The target is a head-tail adaptor protein from Alphaproteobacteria, or possibly one domain of it: MIGALRHKIELLTPERTEDEAGGASIAYMPGPELWADVERLSSTRDFAGDRENRLKRIAATIRFRADIALGTRLVFAGETYETVSIESGDGREKRLTLICEEILS

The starting binder is an antibody Fv, numbered sequentially along each chain: VH: QVQLLQGGAGLLKPSETLSLTCAVYGGSVSDYDWSWIRQPPGKGLEWIGEITYDGSTNYNPSLESRISISVDTSKNQVFLRVRFVTAADTAVYFCSGMSVENPSSDDYDIWGQGTMVTVSS VL: DIVMTQSPLSLPVTPGEPASISCRSSQSLLDEFGIGELVWYLQKPGQAPHLLIYLTSDRASGVPGRFSGSGSGTDFTLKISRVEVEDVGVYYCMQVRQRPFTFGQGTKLEIK

Co-folded model of the target and the binder:
Amino acid sequence: MIGALRHKIELLTPERTEDEAGGASIAYMPGPELWADVERLSSTRDFAGDRENRLKRIAATIRFRADIALGTRLVFAGETYETVSIESGDGREKRLTLICEEILS
Amino acid sequence: QVQLLQGGAGLLKPSETLSLTCAVYGGSVSDYDWSWIRQPPGKGLEWIGEITYDGSTNYNPSLESRISISVDTSKNQVFLRVRFVTAADTAVYFCSGMSVENPSSDDYDIWGQGTMVTVSS
Amino acid sequence: DIVMTQSPLSLPVTPGEPASISCRSSQSLLDEFGIGELVWYLQKPGQAPHLLIYLTSDRASGVPGRFSGSGSGTDFTLKISRVEVEDVGVYYCMQVRQRPFTFGQGTKLEIK
Repeated sequence: MIGALRHKIELLTPERTEDEAGGASIAYMPGPELWADVERLSSTRDFAGDRENRLKRIAATIRFRADIALGTRLVFAGETYETVSIESGDGREKRLTLICEEILS
Repeated sequence: QVQLLQGGAGLLKPSETLSLTCAVYGGSVSDYDWSWIRQPPGKGLEWIGEITYDGSTNYNPSLESRISISVDTSKNQVFLRVRFVTAADTAVYFCSGMSVENPSSDDYDIWGQGTMVTVSS
Repeated sequence: DIVMTQSPLSLPVTPGEPASISCRSSQSLLDEFGIGELVWYLQKPGQAPHLLIYLTSDRASGVPGRFSGSGSGTDFTLKISRVEVEDVGVYYCMQVRQRPFTFGQGTKLEIK
């Protein structure tokens, strides 16, 4: 635990799962564990109808990898998050910052 | 398997510059955050500094401006310099790498064999 | 600097018996998410240290299940459920919450 990335996250691997009705759903299975630098961000309010919700948001900075995309899910500290934007910083192929929002069940 | 091989001079006079190398085999120096850790004979461990994968350095204030840590990606090596050594710098010096990506890897935590450095009068 | 204090400093143990090593920090090692940034190393005689436990309780690859870490805030414990002869050496806790990173004094585990 020596270095800039001090938090452990787990990426989730999407897996297409057929249901009995012949449709498909996406299940998220455990994937690789990664080091990240996780930062808490301001909550995002959700104004669906008259309801006001607060979603937890984090910034997870990881070493650059090509398999990260919008919608990538991860687990951090027991909570599941979904990537809503990706910031590459100034240097190519060094790091990525995933802006993530909590997924409520 | 990633392995580290340390090199550099082990016997110095006071005021000289300690220069140590840590060569990386079986992996890339860019995949790790690097630390130097020293251990005076018969004593405990002291973290003396780091260079992280993004090139940032952090040094133990106990060595202040005397220390320099760098990486040469073309040689796949990590370097330590400590200027103006004294008898208090006598220790075994270890380089250590911590994988920046995969905490579950067998190569997650890697250490060199250590270099004994003696500063005599 | 965060001061790390280990106890005991010497720990003679009969093989097959449990062992427990305490590590106390002068400041909380919890990050803003409640995760303790504390690691444990073992330095076997004549060797470099190697990682046993990180993030207070996660075992490094290849570390036997008889090793477990726990703790919260400023109090941390490494437990060995059944000591084996190959477990001899010096155990160090190290905080990685705040630079400079600092080690405990070490606990020398010996076979009686």

Structures and effects on binding are all computational, judged from predicted interfaces rather than measured.

The heavy-chain CDR-H3 lies along the target strand carrying E33 to W35, while heavy-chain D31, D54 and E101 pair with target R63, R95 and R65, respectively. Light-chain F33 rests against target V38 to R40 and F76. Both chains touch the target's N-terminal segment.

## Heavy-chain S35G

S35, in CDR-H1, only grazes target I2. With glycine there, predicted affinity is essentially unchanged. G35 makes no steady contact, so the serine probably contributes little in this pose. The starting design remains the incumbent.

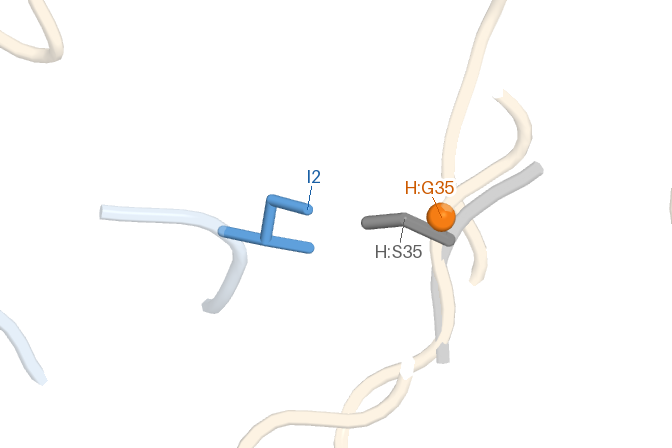
Heavy-chain S35G beside target I2, with the old side chain gray, the new one orange and target residues blue. Each close-up shows one of several predicted models, with close polar atoms joined by dashes; the description keeps to bonds found in a majority of the models.

## Light-chain Y54L

This framework tyrosine packs against target K8 and W35. Predicted affinity holds level, and the tyrosine stays. Leucine gives up K8 but keeps W35, suggesting that a nonpolar surface is enough here.

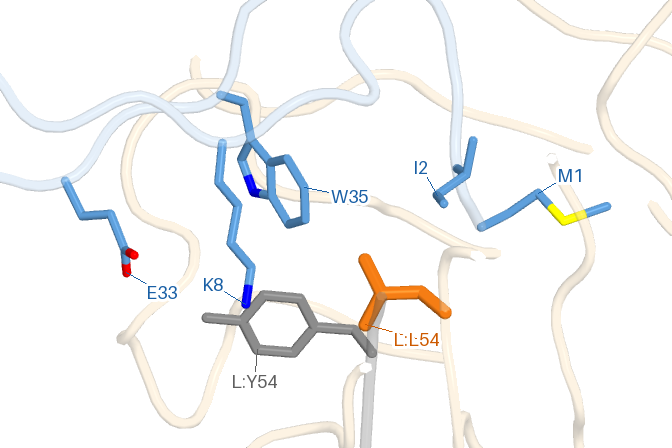
Light-chain Y54L with target M1, I2, K8, E33 and W35.

## Heavy-chain S104G

S104, in CDR-H3, hydrogen-bonds to target E33. The mutation makes no real difference to predicted affinity and is not kept. The bond disappears, as does light-chain Y54's contact with target K8, so both look dispensable.

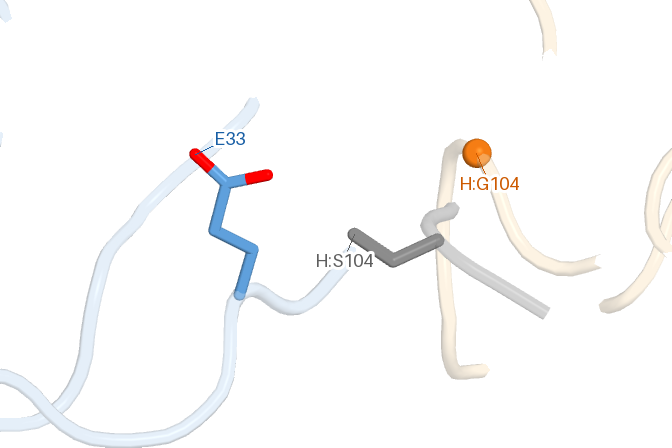
Heavy-chain S104G near target E33.

## Heavy-chain M98F

M98, at the base of CDR-H3, packs against target M1. Predicted affinity is higher with phenylalanine, and this variant becomes the incumbent.

The ring reaches target M1, I2 and W35, and heavy-chain S35, I37 and W47 now close around M1. Heavy-chain D33 lets go of target G3 and A4, and light-chain I35 of target F76. Better burial of the hydrophobic N-terminus probably outweighs those losses.

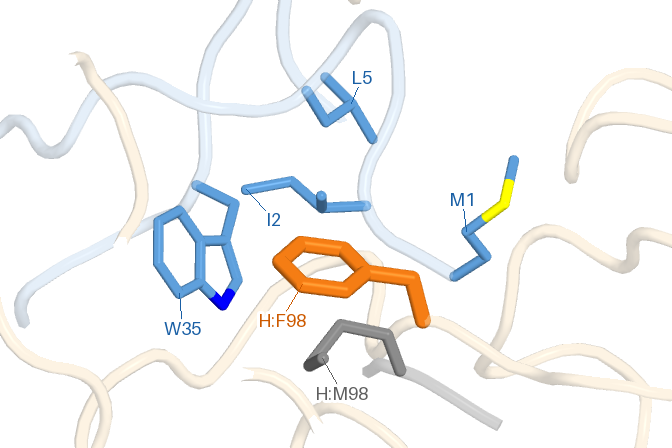
Heavy-chain M98F with target M1, I2, L5 and W35.

## Heavy-chain S99D

The neighboring S99 only brushes target W35. Aspartate gives higher predicted affinity and is carried forward. It too scarcely touches W35, and although light-chain E32 regains a hydrogen bond to the backbone of target R40, the contacts do not clearly explain the gain.

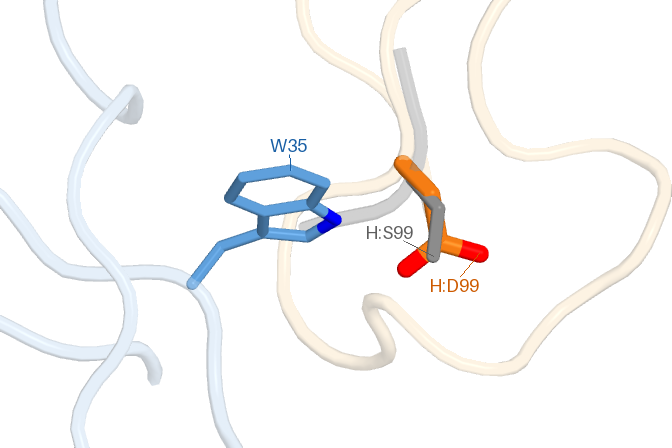
Heavy-chain S99D near target W35.

## Light-chain R99Y

In the incumbent, this CDR-L3 arginine makes only glancing contact with target A4. The variant is level in predicted affinity and is set aside. Tyrosine finds no steady partner, while heavy-chain E101 picks up target L34. The position appears peripheral.

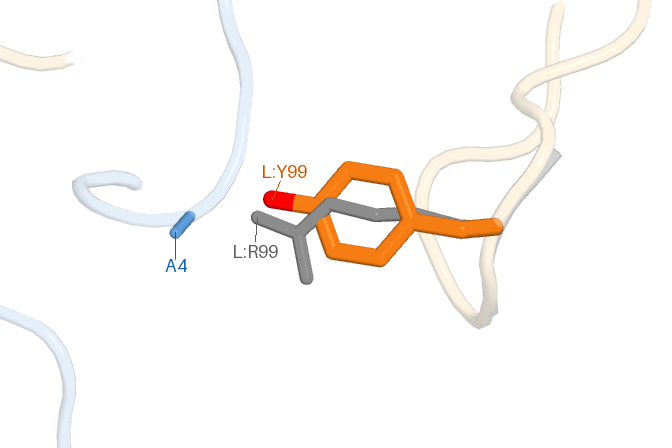
Light-chain R99Y near target A4.

## Heavy-chain F98V

F98 packs against target M1, I2 and W35. Valine lowers predicted affinity, so phenylalanine stays.

The shorter side chain keeps M1 and I2 but misses W35, the likely cost. Elsewhere, the salt bridge to target R6 passes from light-chain E37 to heavy-chain D33, and heavy-chain Y53 loses target L5. A new backbone hydrogen bond from heavy-chain D99 to W35 apparently does not compensate.

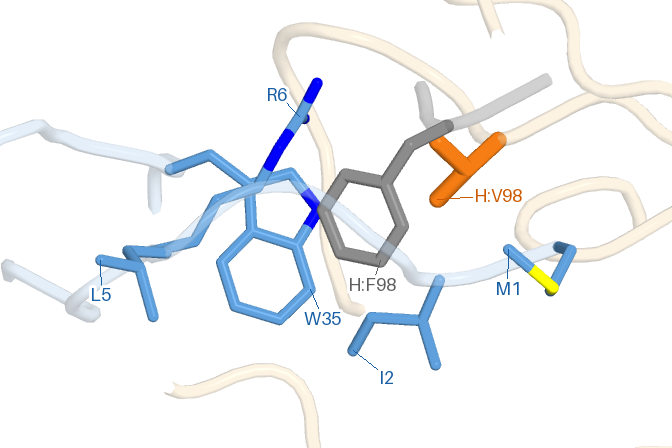
Heavy-chain F98V with target M1, I2, L5, R6 and W35.

## Heavy-chain E101M and light-chain V96Q

Heavy-chain E101 forms salt bridges with target R63 and R65 and a backbone hydrogen bond with target W35. Light-chain V96 packs on target I2. Predicted affinity is much lower for the pair, and neither is kept.

Methionine retains the backbone bond and packs on R63, but cannot pair with a charge. Glutamine still touches I2 and hydrogen-bonds to its backbone, while heavy-chain S96, G97 and W111 lose target M1. The missing salt bridges or a polar group disturbing the N-terminal pocket could each be responsible.

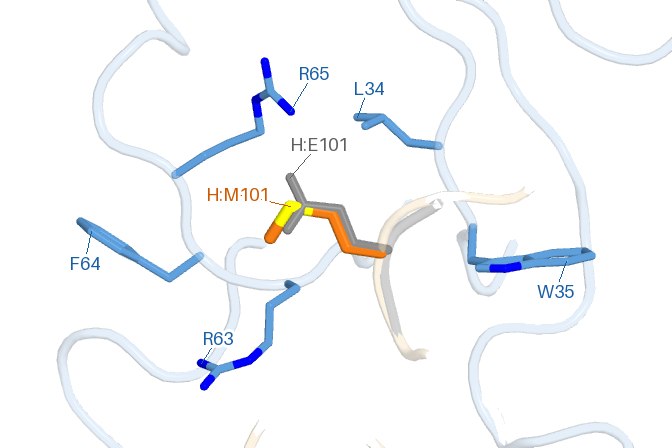
Heavy-chain E101M with target L34, W35, R63, F64 and R65.

## Light-chain Y54L in the new background

Y54 now packs against target I2 and W35. Again leucine leaves predicted affinity about where it was, and the incumbent stands. It preserves these contacts, which suggests the ring and hydroxyl are optional.

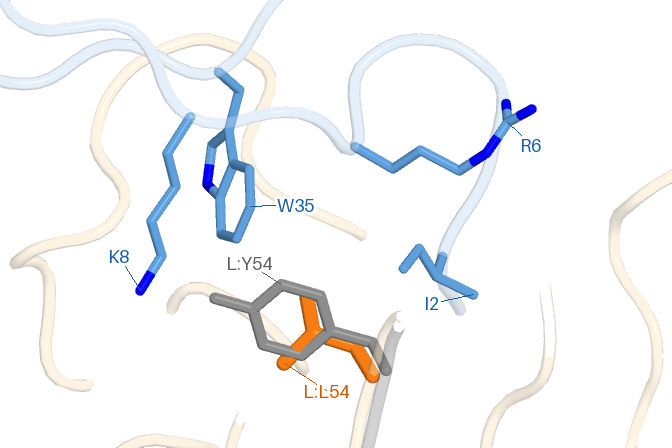
Light-chain Y54L with target I2, R6, K8 and W35.

## Heavy-chain V100M

V100, in CDR-H3, sits against target L5 and R63. Predicted affinity is lower with methionine, which is dropped.

M100 keeps L5 but loses R63. Heavy-chain D31 gains packing on that arginine, but heavy-chain S30 loses its hydrogen bond to it and heavy-chain Y53 leaves L5. A compact, branched side chain probably fits this crowded spot better than a long, flexible one.

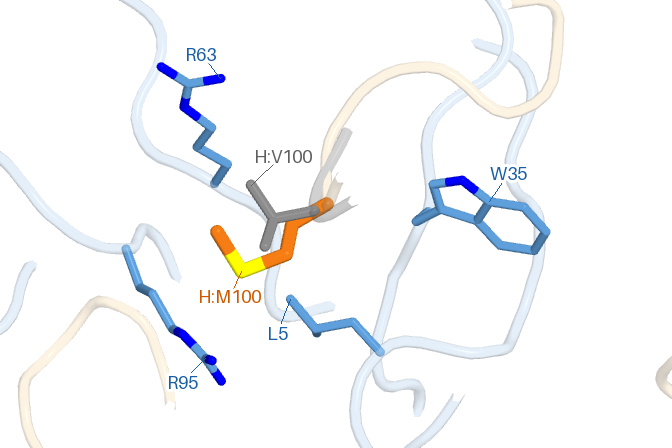
Heavy-chain V100M with target L5, W35, R63 and R95.

## Heavy-chain S56I

S56, in CDR-H2, has no steady target contact. Isoleucine has no appreciable effect on predicted affinity and is not adopted. It also fails to reach the target, leaving its extra hydrophobic surface nothing there to cover.

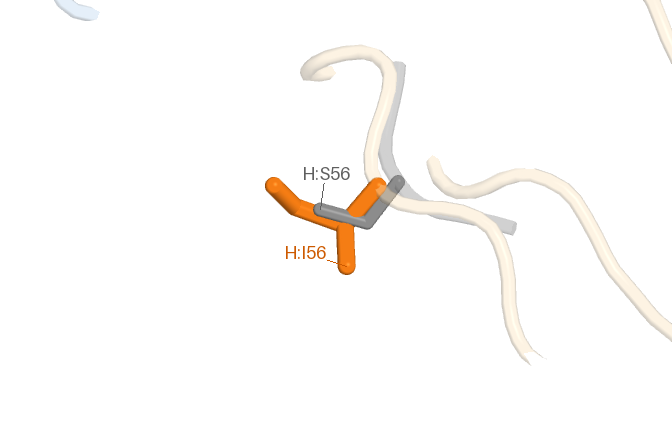
Heavy-chain S56I, with no target residue close enough to draw.

## Heavy-chain E101D/N102T

E101 bridges target R63 and R65 and bonds to the backbone of target W35, while N102 lightly touches target E33 and W35. Together the mutations give lower predicted affinity, and the incumbent is retained.

Aspartate keeps the backbone bond but reaches neither arginine. Threonine adds hydrogen bonds to E33 and W35, and light-chain D58 pairs with target K8. The shortened acid is a plausible culprit, though this variant does not isolate it.

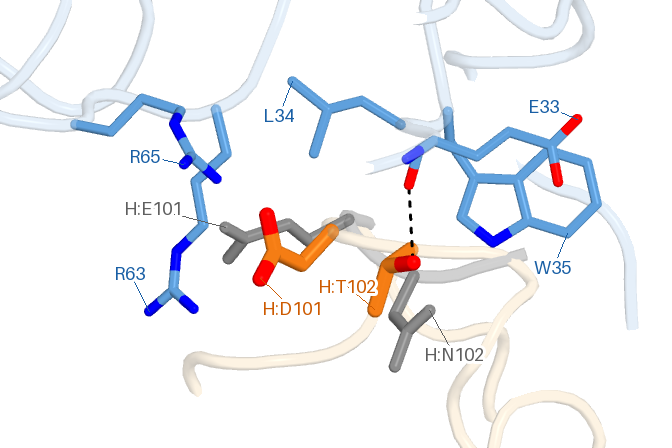
Heavy-chain E101D/N102T with target E33, L34, W35, R63 and R65.

## Light-chain E37S

E37, in CDR-L1, packs against target R6 and forms a salt bridge with it. Predicted affinity is comparable with serine, so glutamate stays. Serine hydrogen-bonds to R6, and heavy-chain F98 and light-chain V96 gain packing on target L5 and G3, respectively. This arginine seems content with a neutral polar partner.

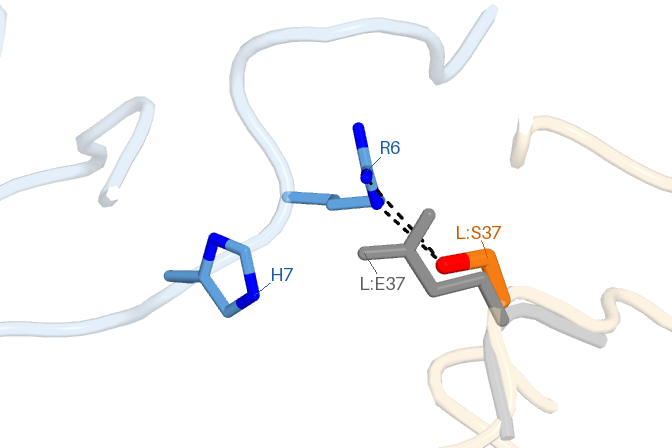
Light-chain E37S with target R6 and H7.

## Heavy-chain D54Y and light-chain F101Y

Heavy-chain D54, in CDR-H2, forms a salt bridge with target R95, and light-chain F101, in CDR-L3, packs on target G3. The pair raises predicted affinity and becomes the incumbent.

Heavy-chain Y54 lies against target K94 and R95 and hydrogen-bonds to R95. Aromatic rings suit such long, basic side chains. Light-chain Y101 adds contact with target M1, while light-chain E32 loses its bond to the backbone of target R40. Either tyrosine, or both, could account for the gain.

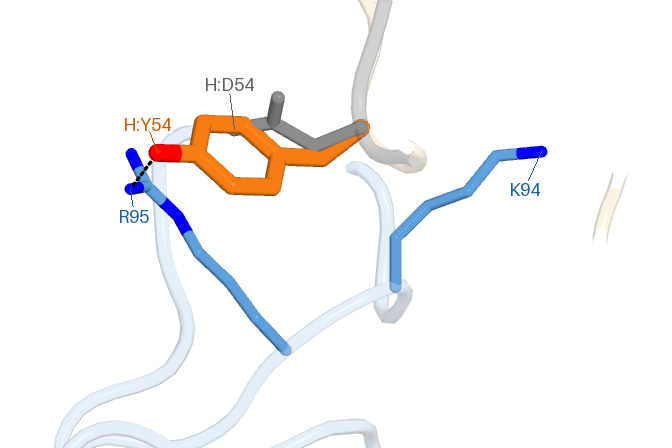
Heavy-chain D54Y with target K94 and R95.

## Heavy-chain P103D

P103, at the tip of CDR-H3, packs against target K8, E33, L34 and W35. Predicted affinity falls sharply with aspartate, and proline stays.

D103 touches only E33, itself an acid. Heavy-chain E101 also loses its backbone bond to W35, and the light chain loses contacts with target I2 and R6. Proline probably both supplies a nonpolar surface and holds the loop against the strand.

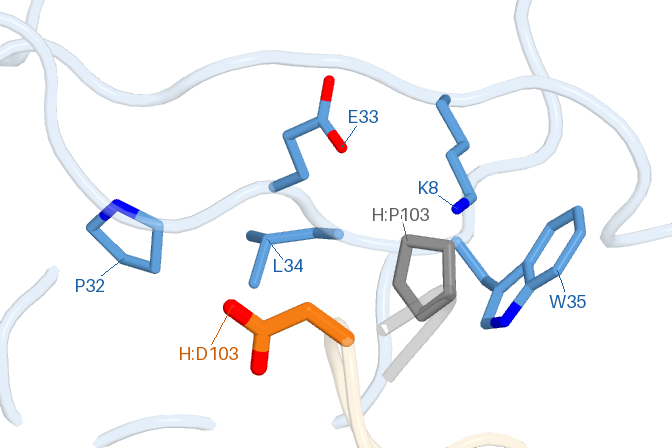
Heavy-chain P103D with target K8, P32, E33, L34 and W35.

## Heavy-chain Y54R/F98L

Y54 engages target K94 and R95, and F98 contacts target M1, I2 and W35. This variant has much lower predicted affinity and is discarded.

The pose shifts. R54 puts positive charge beside R95, and leucine, like valine before it, misses W35. Heavy-chain W47 loses M1, and heavy-chain Y53 loses its bonds to the backbone of target I62 and R63. Charge repulsion and poorer packing may both contribute.

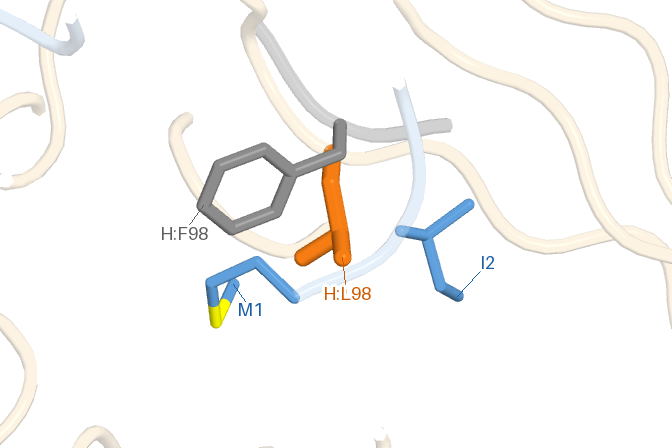
Heavy-chain F98L with target M1 and I2, the old binder laid onto the new pose.

## The resulting design

The best design carries heavy-chain D54Y/M98F/S99D and light-chain F101Y. Its modelled interface is confident, and its predicted affinity is much higher than the start's.

Final sequence: VH: QVQLLQGGAGLLKPSETLSLTCAVYGGSVSDYDWSWIRQPPGKGLEWIGEITYYGSTNYNPSLESRISISVDTSKNQVFLRVRFVTAADTAVYFCSGFDVENPSSDDYDIWGQGTMVTVSS VL: DIVMTQSPLSLPVTPGEPASISCRSSQSLLDEFGIGELVWYLQKPGQAPHLLIYLTSDRASGVPGRFSGSGSGTDFTLKISRVEVEDVGVYYCMQVRQRPYTFGQGTKLEIK

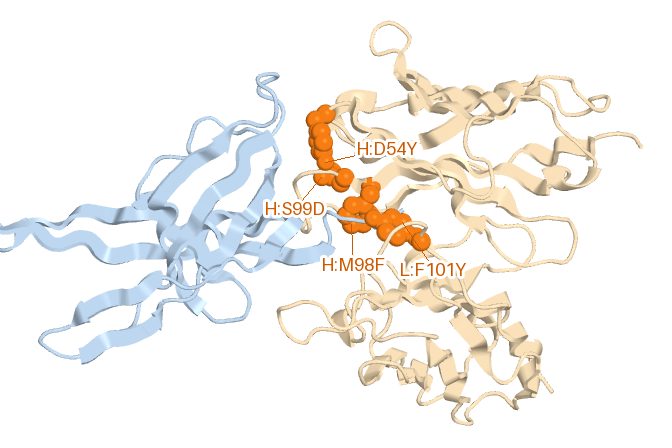
The final complex, with the target pale blue, the binder pale orange and side chains that differ from the start as orange spheres.

The predictions favor enclosing target M1 and I2 between the two chains, with an aromatic ring at heavy-chain 98 that also reaches target W35. In the rest of heavy-chain CDR-H3, they favor aspartate at 99 for unclear reasons, compact valine at 100 against target L5 and R63, and proline at 103 against the strand.

With less certainty, since these positions changed only in pairs, they favor glutamate at heavy-chain 101 to reach target R63 and R65, tyrosine at heavy-chain 54 against target K94 and R95, and valine at light-chain 96 and tyrosine at light-chain 101 by the N-terminus. Heavy-chain 56 and 104 and light-chain 37, 54 and 99 tolerate the changes tried.

The predictions argue against shrinking heavy-chain 98, lengthening heavy-chain 100 or placing an acid at heavy-chain 103, and more tentatively against a positive charge facing target R95.